# Fitting a minibinder to a mixed charged and aromatic surface

How does a small protein grip a surface where charged side chains crowd around exposed aromatic rings? Charges need partners to repay the cost of shedding water, while rings need close packing. This site on an SMI1/KNR4 family protein from Micromonospora zamorensis demands both from a 75-residue minibinder.

Target sequence: MPNDSVARLIELVPPPGGTRPALDWESVEAQLDRTLPDDYKELADVYGAGQFDRYVLVHIPDGSRDYVDLSNAIQQGRERLDYFAARGETLPYRPDELLQVATTDNGDSIYWAAPTGKEPNDWTIVVAGPRDFDEFPEYELGLADFLVEVLSGRLKVEAFPPIFRMNHLDQLCRRVSG

Starting binder: MKERKYFPRDERGRLIGLGDYYGRRAEVPVPDMSDENYERLKERLREVRMTFPDPDKAAEGMKKALDKILKELEQ

Structure prediction before any mutation:
């Protein structure tokens, strides 16, 4: 059954045509040792590897490209936060509470806030610029709703340029060869 | 000084400069280029950002990636 938030995202940003093999979410979640939100799994199946409005790249399981792959993005997000904590920065979240799920062409990280005991479907969104350590704005939205609000222009994230409302997904095309 | 939150862009949303993330003006201009070459640049910048948790090293790497692409375009 489609998620209402993902249905709104599809209406705003038409997904690419054609069919793609469904991702094996059971295997992905086993490898991550984590259950992921339903809205994310649905939007990942619908859109595949792509960039919304030429700015927001949402990570999906894709072991062939490090900057696309969800597992690698979670790891690299953790390493970045650990690096700054080790340098004495006071972070508003523990590094293990934030799971990078998207990035921007400015180098911002978009995280799920996933504290211990919180159900994946209740995770919220945190945004951090590449050098922002004193404030990590949190949005009480799931990923699909967050995207709808940002891409429609209803939500202004200070770190994001005023370029949205293109209603476009750029496919990060995958060569099927070799 | 914490000023700029994002690199400068033209009206199409394309990068026109790369900076050091400290809110200074763009230190290196990004010239106009074909859609194909711009997408190559974006891909390389994404790779650089994933490589370096240190934002100073990431900024240096992005500048070098741009310089490399620009040199290739001169060939």
């Amino acid at each position: 059954m489609p998620n209402d938030s993902v249905a709104r995202l599809i209406e705003l940003v038409p997904p690419p045509g054609g069919t793609r093999p469904a991702l094996d979410w059971e295997s992905v979640e086993a490898q991550l040792d984590r259950t992921l939100p339903d809205d994310y799994k649905e939007l990942a199946d619908v859109y595949g590897a792509g960039q919304f409005d030429r700015y927001v790249l949402v990570h999906i399981p894709d072991g062939s490209r490090d900057y696309v792959d969800l597992s690698n993005a979670i790891q690299q997000g953790r390493e970045r936060l650990d690096y700054f904590a080790a340098r004495g920065e006071t972070l508003p979240y523990r590094p293990d509470e934030l799971l990078q799920v998207a990035t921007t062409d400015n180098g911002d990280s978009i995280y799920w806030a996933a504290p211990t005991g919180k159900e994946p479907n209740d995770w919220t969104i945190v945004v951090a610029g590449p050098r922002d350590f004193d404030e990590f704005p949190e949005y009480e939205l799931g990923l699909a709703d967050f995207l709808v609000e940002v891409l429609s222009g209803r939500l202004k994230v200070e770190a994001f340029p005023p370029i949205f409302r293109m209603n476009h997904l750029d496919q990060l095309c995958r060569r099927v060869s070799g | 000084m914490k000023e700029r939150k994002y690199f400068p862009r033209d009206e199409r949303g394309r990068l026109i400069g790369l900076g050091d993330y400290y809110g200074r003006r763009a230190e290196v201009p990004v010239p106009d280029m074909s859609d194909e070459n711009y997408e190559r640049l974006k891909e390389r910048l994404r790779e650089v950002r994933m490589t370096f948790p240190d934002p100073d090293k990431a900024a240096e790497g992005m500048k070098k990636a741009l310089d490399k692409i620009l040199k290739e375009l001169e060939q």

All structures and outcomes here come from predictions, with no affinity measured. Each design is compared with the reference, the best design so far. Mutated residues always belong to the binder.

## 1. K5R

Loop residue Lys5 pairs with target Asp132, packs against Ala159 and makes a backbone hydrogen bond to Asn106. Does K5R suit this spot?

The calculation strongly disfavors it. Arginine keeps those contacts and adds target Glu135 and Glu158, while binder Arg9 gains a salt bridge to target Asp105 but leaves Pro161. These contacts do not explain so large a loss.

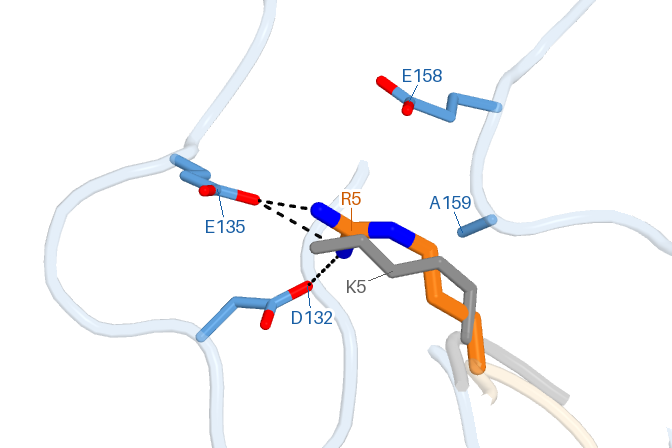
K5R near target Asp132, Glu135, Glu158 and Ala159, with the old side chain gray, the new one orange and target residues blue. The close-ups each come from a single predicted structure, whose polar contacts are dashed; the text goes by what most predictions agree on, which may be fewer bonds.

## 2. D20L

Asp20 lies in a loop without a steady target partner. What does the hydrophobic swap D20L do?

Predicted affinity is essentially unchanged, and the reference stays. Leucine finds no steady partner either, which probably explains the indifference.

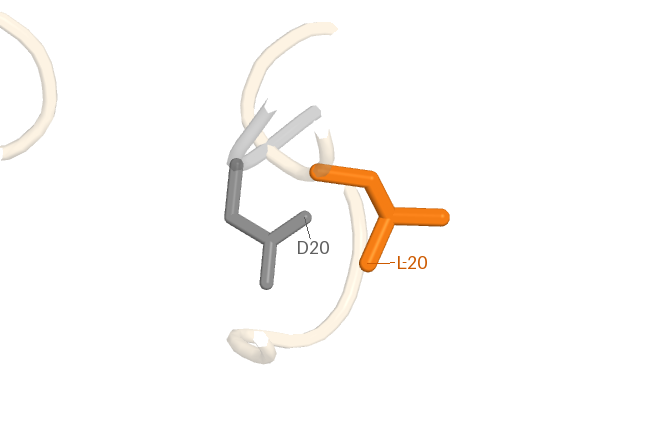
D20L, with no target residue close enough to draw.

## 3. D56I

In the second helix, Asp56 forms a salt bridge with target Arg131. How does D56I fare?

Predicted affinity decreases sharply, and no reliable pose emerges. Isoleucine cannot pair with arginine, suggesting that this bridge is an anchor.

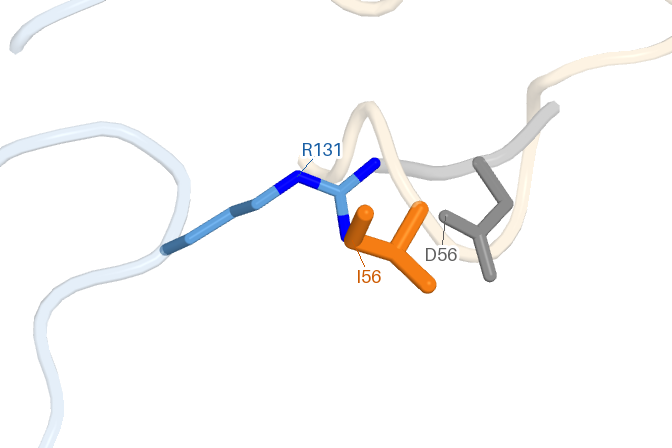
D56I overlaid on the reference pose, beside target Arg131.

## 4. Y6F, F7E, D20T, Y21E

Tyr6 packs against target Asn106, Phe160, Pro161 and Pro162, and Phe7 makes a backbone hydrogen bond to Asn106. Asp20 is free, while Tyr21 rests on target Pro130 and Arg131. What follows from these four loop mutations?

The design is far inferior by the score, with an uncertain placement. Trading two rings for acids may be costly, but no mutation is isolated.

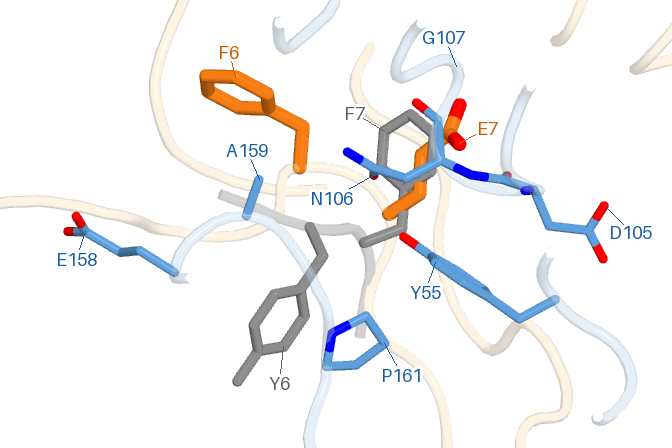
Y6F and F7E overlaid on the reference pose, near target Asn106, Ala159 and Pro161.

## 5. Y21L, E43V, P53A, D54P

Tyr21 covers target Pro130 and Arg131, and first-helix Glu43 hydrogen-bonds to target Tyr67. Between the helices, Pro53 touches target Arg80 and Tyr83, and Asp54 hydrogen-bonds to Tyr83. What happens when all four change?

The set is heavily disfavored by the calculation, which cannot settle on a pose. Two hydrogen-bonding side chains disappear, and moving the proline may reshape the loop.

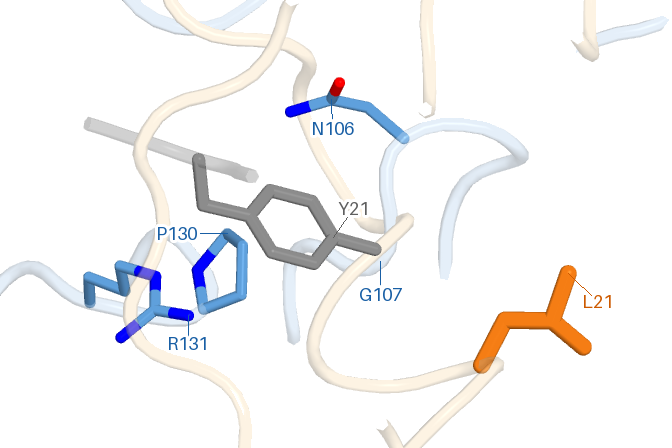
Y21L overlaid on the reference pose, near target Asn106, Pro130 and Arg131.

## 6. E47I

Glu47, in the first helix, packs against target Tyr67. How does isoleucine compare?

Predicted affinity falls steeply, leaving no dependable model of the complex. One packing contact hardly explains this, though a branched hydrophobe may suit the spot less than a flexible acid.

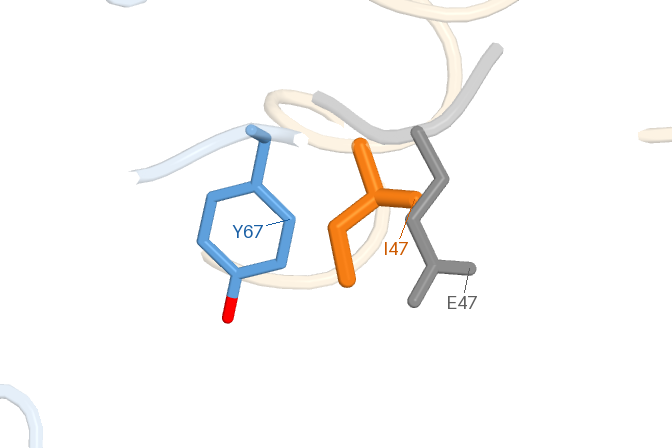
E47I overlaid on the reference pose, beside target Tyr67.

## 7. K2L, Y22L, P55I, A59S

In the loops, Lys2 grazes target Asp132 and Tyr22 leans on target Arg131. In the second helix, Pro55 packs against target Phe84 and Arg131, while Ala59 has no steady partner. What do these replacements bring?

By the score, the design is much inferior, and its pose is unresolved. Losing proline's snug fit at the helix start is one possible cause among several.

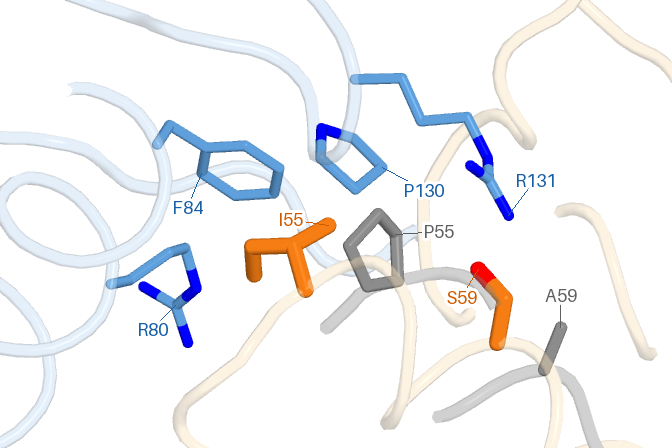
P55I and A59S overlaid on the reference pose, near target Phe84, Pro130 and Arg131.

## 8. Y6V, Y21L, D54E, D56V

Tyr6 and Tyr21 cover the target's Pro161 and Pro130 patches, while Asp54 and Asp56 hold target Tyr83 and Arg131. How does this combination perform?

The calculation disfavors it strongly and finds no convincing pose. Removing the Asp56 charge could suffice, judging from design 3.

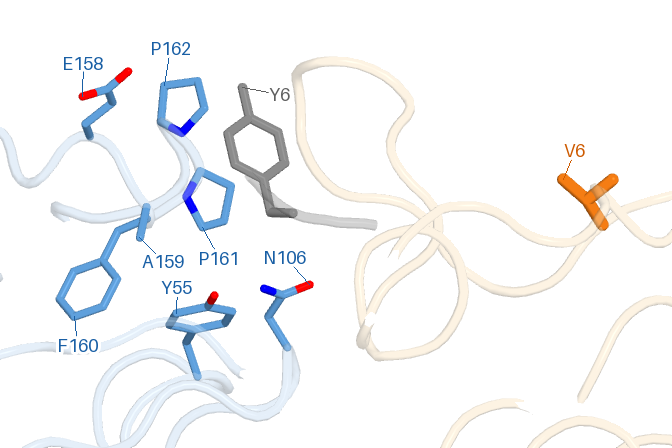
Y6V overlaid on the reference pose, near target Asn106, Phe160, Pro161 and Pro162.

## 9. K5Y, D20A, Y21L, D56E

Lys5 pairs with target Asp132, Asp20 is free, and Tyr21 and Asp56 both engage target Arg131. Where do these four mutations lead?

Predicted affinity decreases greatly. Ala20 gains a backbone hydrogen bond to Arg131, but Leu21 and Glu56 only brush that residue, and Tyr5 has no steady contact. Losing both salt bridges probably contributes, so keeping an acid at 56 may not be enough.

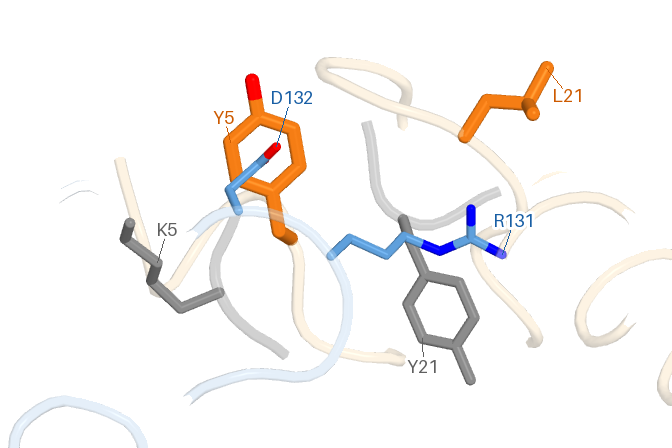
K5Y and Y21L near target Arg131 and Asp132, with the old binder overlaid on the new pose.

## 10. K5D, P8D, P53D, K63R

Lys5 pairs with target Asp132, and Pro53 meets target Arg80 and Tyr83. Loop Pro8 and second-helix Lys63 lack steady partners. What is the effect of changing them together?

The result is far inferior by the score and cannot be placed reliably. Asp5 might repel the target's nearby acids, and losing two prolines might loosen the loops.

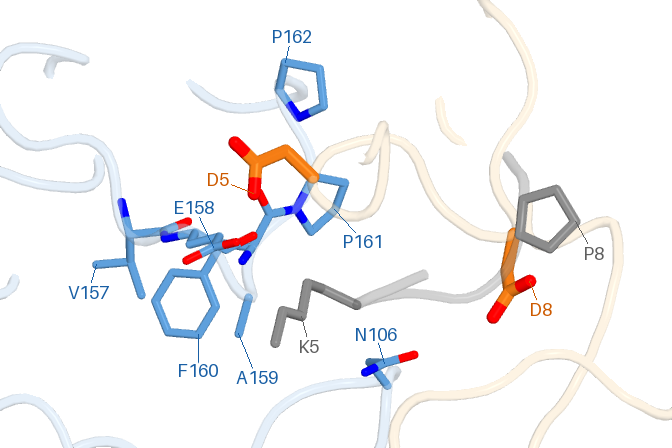
K5D and P8D overlaid on the reference pose, near target Asn106, Glu158 and Pro161.

## 11. Y21K, M50H, P53L, P55V

Tyr21 lies on target Pro130 and Arg131, and first-helix Met50 on target Tyr67 and Gln76. Pro53 and Pro55 meet target Tyr83 and Phe84, respectively. How is this set received?

Predicted affinity drops a long way, and the pose is doubtful. Lys21 could repel Arg131, though the other packing changes may matter as much.

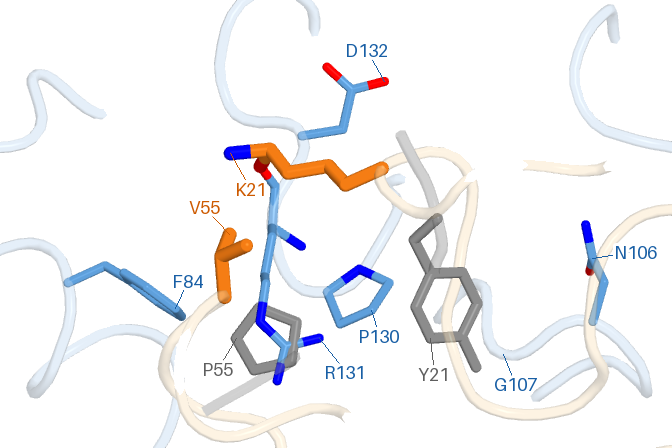
Y21K and P55V near target Phe84, Pro130 and Arg131.

## 12. Y6H, Y21M, Y22Q, R46I

Tyr6 covers the target's Pro161 patch, and Tyr21 and Tyr22 flank target Arg131. First-helix Arg46 pairs with target Asp105, hydrogen-bonds to Gln51 and touches Leu57 and Tyr67. What comes of replacing all four?

This design is favored by the calculation and becomes the reference. His6 retains target Asn106 and Pro161, Ile46 retains Tyr67, and Met21 and Gln22 make only glancing contacts. Binder Arg49 gains a hydrogen bond to target Thr103, and binder Met50 reaches target His59 and Ala73. The first helix may seat better, but no single mutation can take the credit.

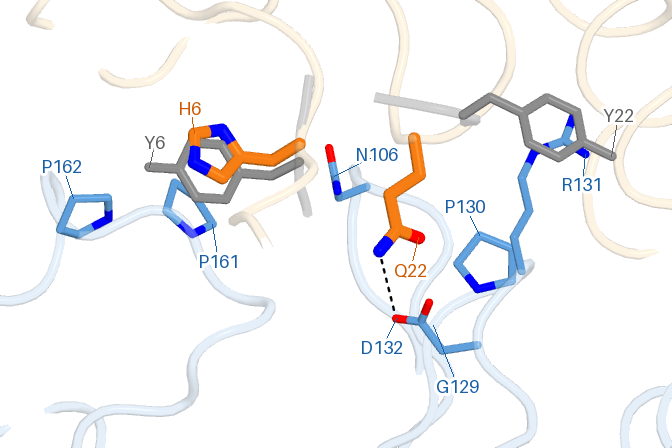
Y6H and Y22Q near target Asn106, Pro130, Arg131 and Pro161.

## 13. M21W

Met21 now only skims target Gly107. What does tryptophan do in this loop position?

Predicted affinity increases, and M21W joins the reference. Trp21 packs on target Pro130 and Arg131 and hydrogen-bonds to the Asn106 backbone, while binder Gln22 settles against Arg131. The indole probably restores the ring packing that Tyr21 offered, with a well-placed hydrogen bond besides.

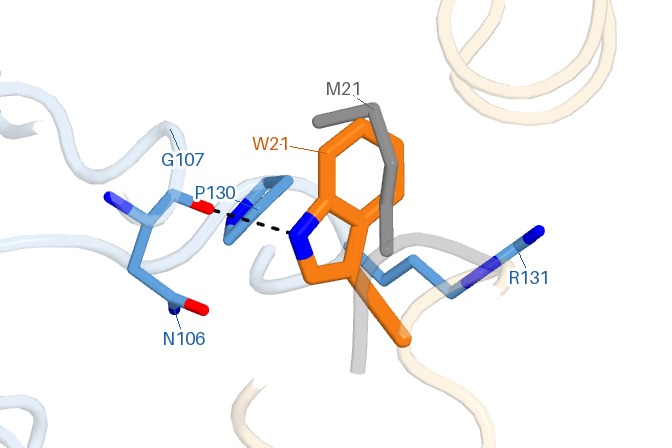
M21W near target Asn106, Gly107, Pro130 and Arg131.

## 14. K5L, F7Y, G13E, M50L

In the loop, Lys5 now just grazes target Asn106, Phe7 keeps its backbone bond there, and Gly13 has no steady partner. Met50 nestles among target His59, Tyr67, Ala73 and Gln76. How do these mutations compare?

They are strongly disfavored by the calculation, with no trustworthy pose. Leucine may lack methionine's reach, or the loop may need glycine's flexibility.

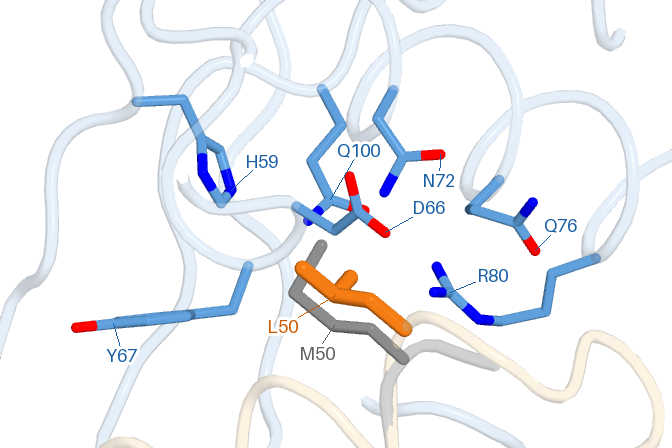
M50L near target His59, Tyr67 and Gln76.

## 15. D54N

Asp54 packs against target Tyr83 and hydrogen-bonds to it. What happens with its neutral counterpart, asparagine?

Predicted affinity decreases sharply, and the placement becomes uncertain. Since the shape hardly changes, the charge probably matters, perhaps by strengthening the hydrogen bond or stabilizing the start of the second helix.

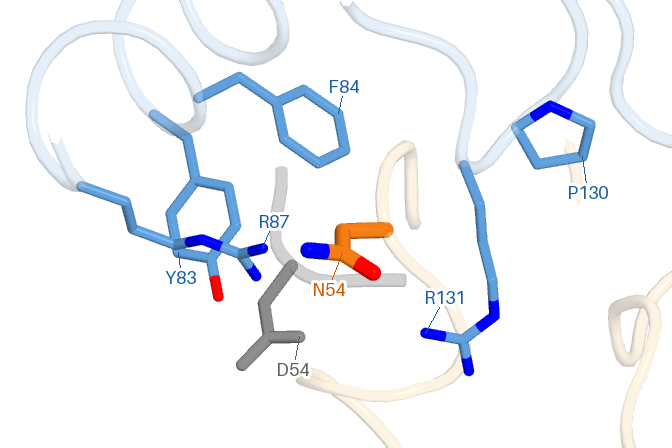
D54N overlaid on the reference pose, near target Tyr83, Phe84 and Arg131.

## 16. D54S

How does serine, small and polar, compare with Asp54 beside target Tyr83?

It is far inferior by the score, again without a clear pose. Hydrogen-bonding ability alone seems insufficient here.

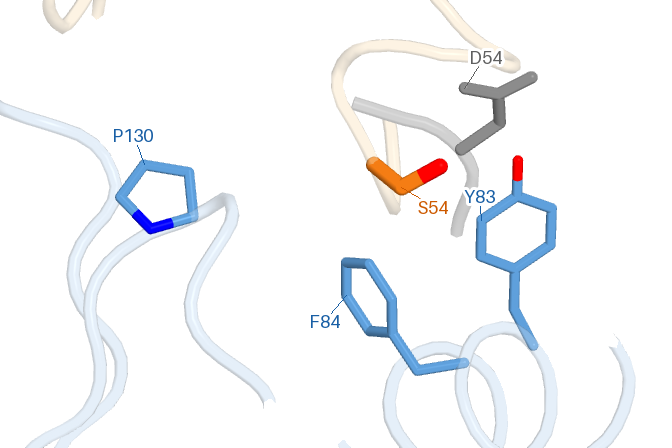
D54S overlaid on the reference pose, near target Tyr83, Phe84 and Pro130.

## 17. R9D, I46Y, M50V, P53F

Loop Arg9 rests on target Tyr55, Ile46 and Met50 share target Tyr67, and Pro53 now touches target Glu79 and Tyr83. What results from these changes in charge and size?

The calculation disfavors them by a wide margin and yields no firm pose. Tyr46 may crowd Tyr67 while Val50 leaves a gap, but the causes cannot be separated.

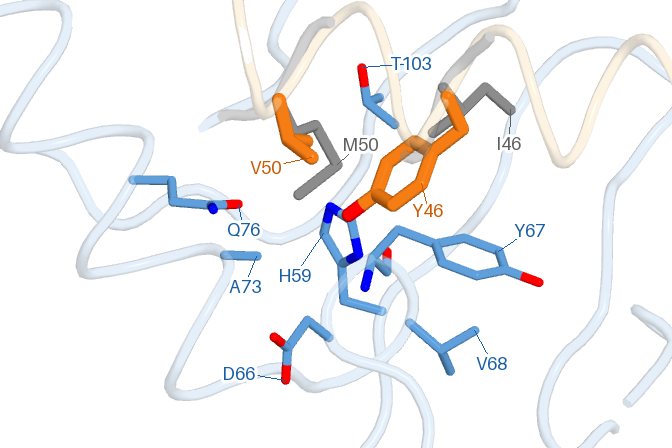
M50V and I46Y overlaid on the reference pose, near target His59, Tyr67 and Gln76.

## What the predictions favor

Design 13 is the best overall, carrying Y6H, Y21W, Y22Q and R46I. It is superior to the start by the score, and its interface is modelled with confidence.

Final binder: MKERKHFPRDERGRLIGLGDWQGRRAEVPVPDMSDENYERLKERLIEVRMTFPDPDKAAEGMKKALDKILKELEQ

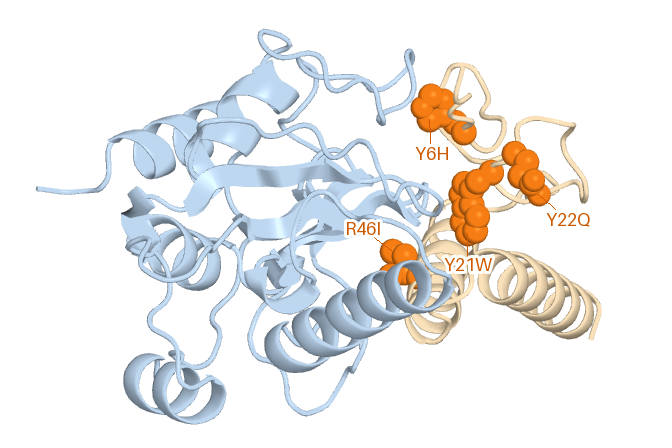
The final complex, with the target pale blue, the binder pale orange and side chains that differ from the start as orange spheres.

Single mutations give the clearest guidance. The predictions favor tryptophan at binder position 21, against target Pro130 and Arg131, and aspartates at 54 and 56, facing target Tyr83 and Arg131. They also prefer Glu47 to isoleucine and Lys5 to arginine, for less evident reasons.

Other preferences rest on modelled contacts and grouped mutations. Binder His6 and Phe7 hold the target's Asn106 loop, Ile46 and Met50 pack around target Tyr67, and Pro53 and Pro55 meet target Tyr83 and Phe84. Binder Lys2 and Arg4 pair with target Asp132, Lys42 with Asp105, and Glu39 with Arg54 and Arg174, while binder Arg49 hydrogen-bonds to target Thr103 and Thr104.

The predictions argue against neutralizing either anchoring aspartate, and every design replacing Met50, Pro53 or Pro55 fares poorly, although always alongside other mutations. An extra salt bridge is no guarantee of higher predicted affinity on this surface.